User: The target is a DUF5675 domain-containing protein from Prevotella, possibly just one domain of it: MTKIILKRIAKKKDYTIGCLYVDSNFVCNTLEDTDRGLKDTDNVLYVKAHKIFGKTAIPVGTYKIELTYSPKFKRVLPLLTNVKGFSGIRIHQGNFPTDTDGCILVGMNTFKGGVFRSEEKLNKLMELLKDKKDIEIEIK

The starting minibinder has 91 residues: GEEDEPVEMDDSAIEDLTRSMRRNGMPESFVRFFRKNMGGVVFKNMKALARGMMRVMAKYLKKVKDPEDREKMRRFLEKNPAMAPLLKYLR

Computed backbone of the complex, before any changes:
Amino acid sequence: MTKIILKRIAKKKDYTIGCLYVDSNFVCNTLEDTDRGLKDTDNVLYVKAHKIFGKTAIPVGTYKIELTYSPKFKRVLPLLTNVKGFSGIRIHQGNFPTDTDGCILVGMNTFKGGVFRSEEKLNKLMELLKDKKDIEIEIK
Amino acid sequence: GEEDEPVEMDDSAIEDLTRSMRRNGMPESFVRFFRKNMGGVVFKNMKALARGMMRVMAKYLKKVKDPEDREKMRRFLEKNPAMAPLLKYLR
């Protein structure tokens, strides 16, 4: 079991900054949309009623990850499964919150509201995950 | 930590950022200006890099005259509140 921890450390009005760990080793920061207090224990109708499309970070909780090909990004990327009220949630490259509709962006939080070297950190993450068969992410 | 180490705005970092800038509707005149002023610069740490980016953006905003380019920058800054203080340079 390979365990990814996403610790949300700064919850701002329009974006969320986190720290991403793989098996307890820090890898990078994350950038997500607004954290609206959603939990994976919430009813799915509650989640849908309280999210704003394209502007809401996914519920805190634990998700299985599958490494699947993304036609949009033309590469294999992590896909989070069974995310209540959301579909197509991946970890992928991007530098600003407007680069995603609820997905998790990776990089270094060197400036407010964004991340630096996103593709580099994504490639590092993928090297750590590429040969793993059982991957889980906990968001907290 | 890594935030205390020198950091270069190398070709990979510039391309990553400018691709995202174009995706978010920033004008080519800004992308060219940013690349010219930031490319290859080595900053003493991540904080210095962040300040450098803000200074370069502010410098561009003070100079840009093309109404379409100004409007594209305004729309970007309005959608990204962390950078909203820079809107003062477009008044």

Where is the site?

Expert: It includes the target's loop residues Asp14, Tyr15, Gly94 to Phe96, Met108, Thr110 to Gly113, Phe116 and Arg117, plus helical residues Pro97 to Asp99, Ser118, Glu119 and Lys121. Every structure here, and every gain or loss, is a computational estimate rather than a measurement.

User: What does D10L do in a loop of the binder?

Expert: The starting design has no reliable placement on the target, so Asp10 has no known partner. The replacement ranks lower and remains unplaced, leaving no contacts to explain why.

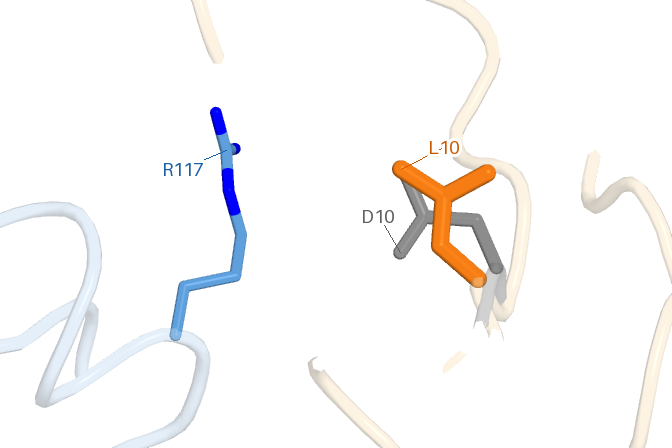
D10L near target Arg117, with the old side chain gray, the new one orange and target residues blue. Only one of the repeated predictions is pictured each time, with dashes for its possible hydrogen bonds; some don't hold up in repeat predictions, and the text doesn't count them.

User: And D16Q, in the binder's first helix?

Expert: Asp16's partners are likewise unknown. This design is a poorer predicted binder. Glutamine removes the charge and adds length, and the pose stays uncertain.

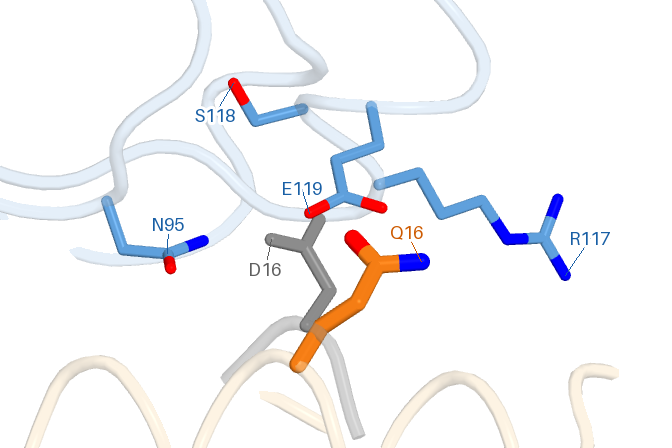
D16Q with target Asn95, Arg117, Ser118 and Glu119.

User: What about reversing that charge with D16K?

Expert: Compared with the same unplaced aspartate, lysine is predicted to bind more weakly. No dependable pose emerges.

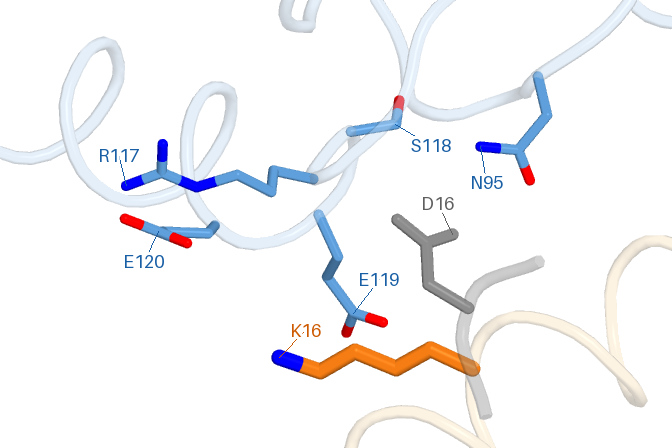
D16K with target Asn95 and Arg117 through Glu120.

User: Does a ring suit the position, as in D16H?

Expert: Histidine also ranks below aspartate, with its placement unresolved. All three replacements are larger and lack the negative charge, so a short acidic side chain may matter here.

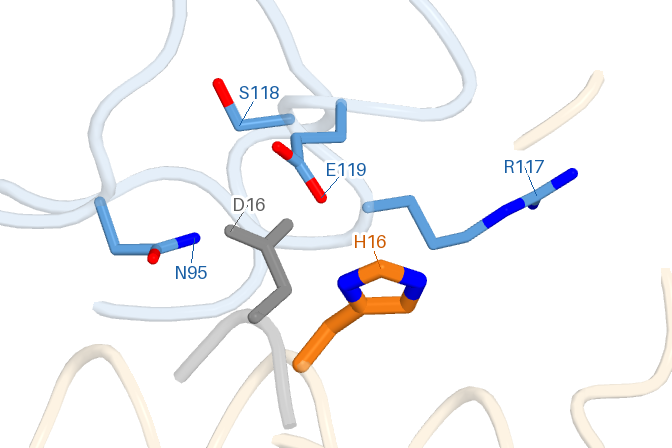
D16H with target Asn95, Arg117, Ser118 and Glu119.

User: How does F76T fare in the fourth helix?

Expert: Phe76 has no assignable contacts yet. Predicted binding weakens, and the pose is still uncertain. Small, polar threonine may give up useful hydrophobic packing.

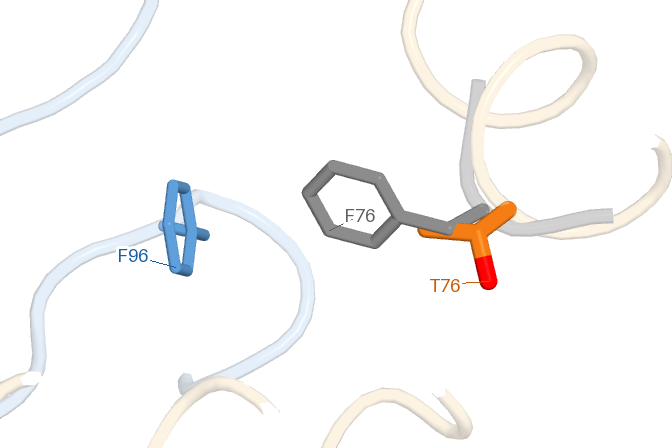
F76T near target Phe96.

User: What about E8D in the first strand?

Expert: Glu8 has no established partner either. The design ranks lower, so the starting design remains the parent sequence. Aspartate keeps the charge on a shorter side chain, but without a trustworthy pose the cause is unclear.

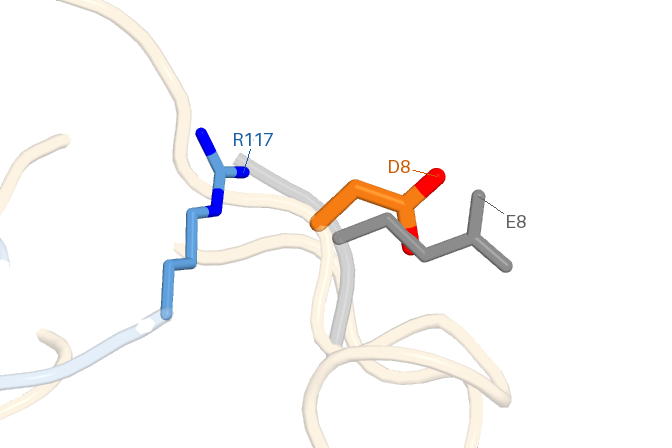
E8D near target Arg117.

User: What happens with G25A, in the loop after the first helix?

Expert: Gly25 has no defined contacts. This design is a better predicted binder and becomes the parent sequence. It now has a credible pose, although Ala25 makes no consistent contact with the target. Alanine restricts the backbone more than glycine, so it may steady the loop.

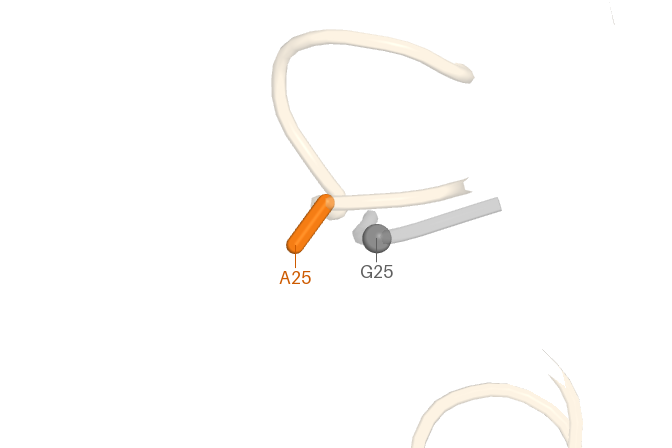
G25A, with no target residue close enough to draw.

User: What does E8Y do in this parent sequence?

Expert: Binder Glu8 forms a backbone hydrogen bond with target Arg117. With tyrosine, the design ranks far lower and its placement becomes unreliable. A backbone bond needs no particular side chain, so that contact alone does not explain why both aspartate and tyrosine fall short of glutamate.

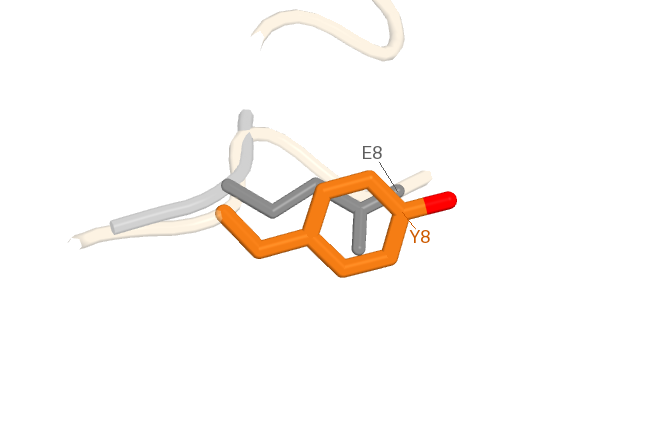
E8Y, with no target residue near enough to show.

User: And A50G, in the third helix?

Expert: Binder Ala50 rests against target Phe111. The replacement is predicted to bind far more tightly and joins G25A in the parent sequence.

Gly50 only grazes target Thr110 and Phe111, but binder Met54 now packs against Phe111, and binder Ala82 against target Tyr15. Binder Met83 leaves Phe111, binder Asp16 loses its hydrogen bond to target Asn95, and binder Glu2 comes near the like-charged target Glu120. Glycine usually destabilizes a helix, but removing the methyl group may let this one settle more snugly around Phe111.

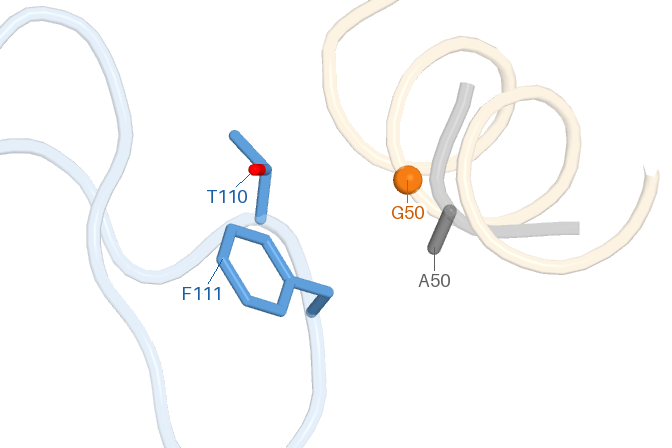
A50G with target Thr110 and Phe111.

User: How about M9R, back in the first strand?

Expert: Binder Met9 lies against target Phe116. Arginine makes a much poorer predicted binder and finds no lasting partner. Binder Glu8 loses its backbone bond to target Arg117, while binder Ala13 and Ile14 pick up packing with Arg117 and Phe116, respectively. A charged group probably suits this aromatic patch poorly and dislodges the strand.

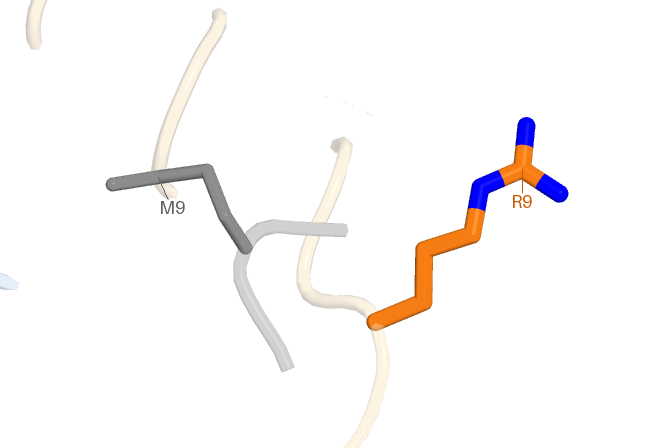
M9R, with the old binder laid onto the new pose and no target residue close enough to draw.

User: What does E2T do, near the binder's N-terminus?

Expert: Binder Glu2 forms a salt bridge with target Lys121 while sitting near the acidic target Glu120. The design ranks far below the parent sequence. Short, neutral Thr2 holds no regular contact, suggesting that the salt bridge is worth more than relief from the repulsion.

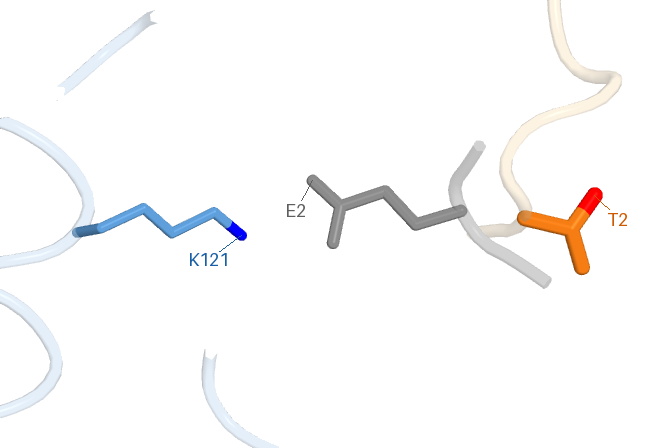
E2T near target Lys121.

User: What if position 76 stays hydrophobic, with F76L?

Expert: Binder Phe76 packs against target Phe96. Predicted binding is much weaker with leucine, and the pose becomes uncertain. Since threonine also ranks lower here, the position seems to need the size or flat aromatic face of phenylalanine.

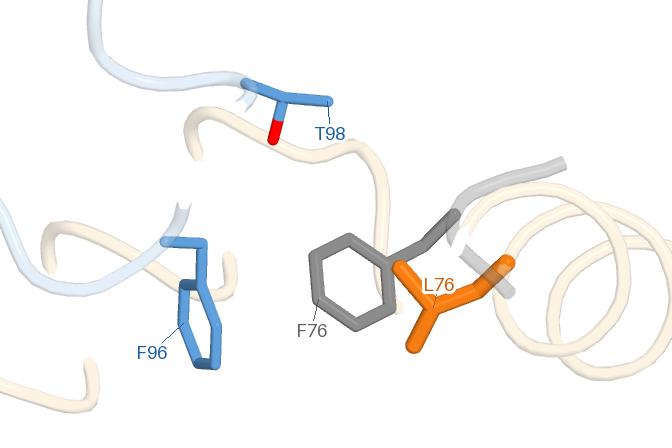
F76L with target Phe96 and Thr98.

User: And R19D, in the first helix?

Expert: Binder Arg19 makes a salt bridge with target Glu119. The replacement is a poorer predicted binder. Asp19 has no persistent contact, and binder Glu2 is no longer close to target Glu120. The likely cost is trading an attractive charge pair for an acid facing another acid.

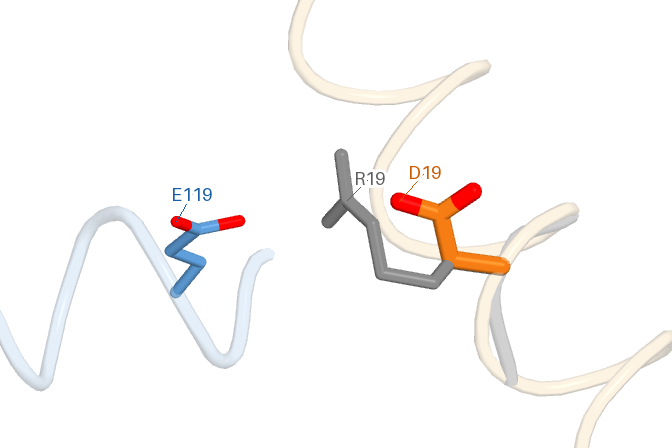
R19D near target Glu119.

User: What about V42K, in the second strand?

Expert: Binder Val42 has no regular contact with the target. This design ranks higher, and V42K is added to the parent sequence. Lys42 also stays off the target, but binder Asp16 regains its hydrogen bond to target Asn95, and binder Glu2 moves away from target Glu120. The benefit appears indirect, perhaps through a small shift in how the binder sits.

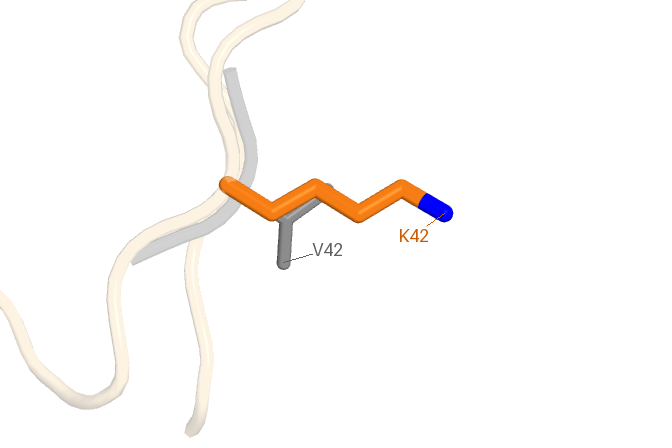
V42K, with no target residue within drawing range.

User: Does lysine suit the third helix, as in M53K?

Expert: Binder Met53 nestles against target Phe111. The design is predicted to bind far more weakly and has no dependable placement. Lysine is similarly long and flexible, but its charged tip is probably costly to bury beside that ring.

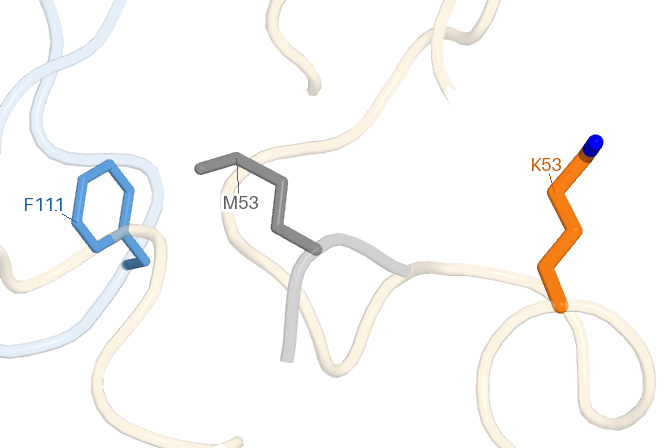
M53K near target Phe111, with the variant laid onto the earlier design's pose.

User: And S20K, in the first helix?

Expert: Binder Ser20 fits against target Asn95 and Phe96 and hydrogen-bonds to target Asp99. The replacement ranks far lower, and the pose is no longer reliable. Lysine could in principle pair with Asp99, but it is probably too long for this close-fitting spot.

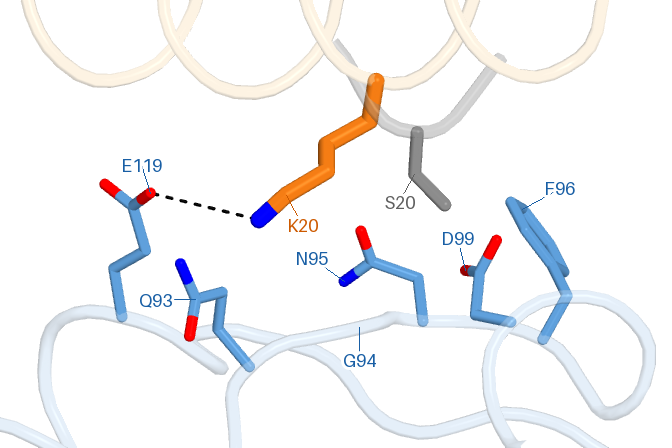
S20K with target Gln93 to Phe96, Asp99 and Glu119.

User: Which design is best overall?

Expert: The one carrying G25A, V42K and A50G: GEEDEPVEMDDSAIEDLTRSMRRNAMPESFVRFFRKNMGGVKFKNMKALGRGMMRVMAKYLKKVKDPEDREKMRRFLEKNPAMAPLLKYLR

It ranks far above the start, and its interface is predicted with confidence. None of its three new residues makes a substantial target contact, so they seem to help by positioning other side chains.

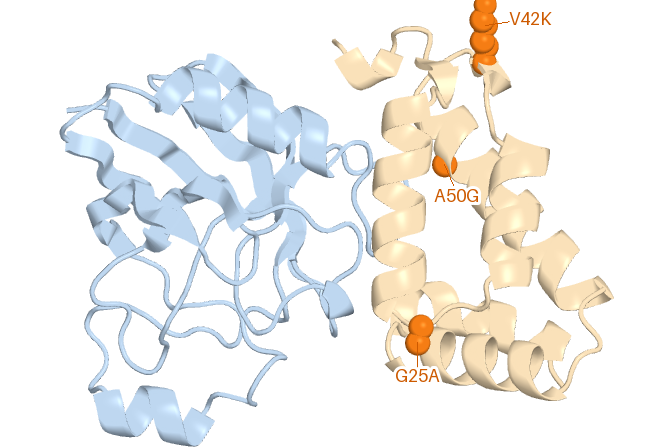
The final complex, with the target pale blue, the binder pale orange and side chains that differ from the start as orange spheres.

User: So what does this target want from a binder?

Expert: The predictions favor hydrophobic cover for three target phenylalanines. Phe116 takes binder Val7, Met9, Ala13, Leu17 and Leu49. Phe111 takes binder Met53 and Met54, with glycine preferred over alanine at nearby position 50. Phe96 takes binder Met26, Met83 and Phe76, where an aromatic ring is favored.

Around these, the predictions favor matched polar partners. Binder Glu2 pairs with target Lys121, Asp10 with Arg117, Arg19 with Glu119, and Arg23 with Asp99. Binder Glu8 makes a backbone bond to target Arg117. Short side chains suit binder positions 16 and 20, where aspartate hydrogen-bonds to target Asn95 and serine to target Asp99.

The predictions disfavor charges at binder positions 9 and 53, longer side chains at 16 and 20, smaller nonaromatic ones at 76, replacing Glu8 with aspartate or tyrosine, and giving up the salt bridges at 2, 10 and 19.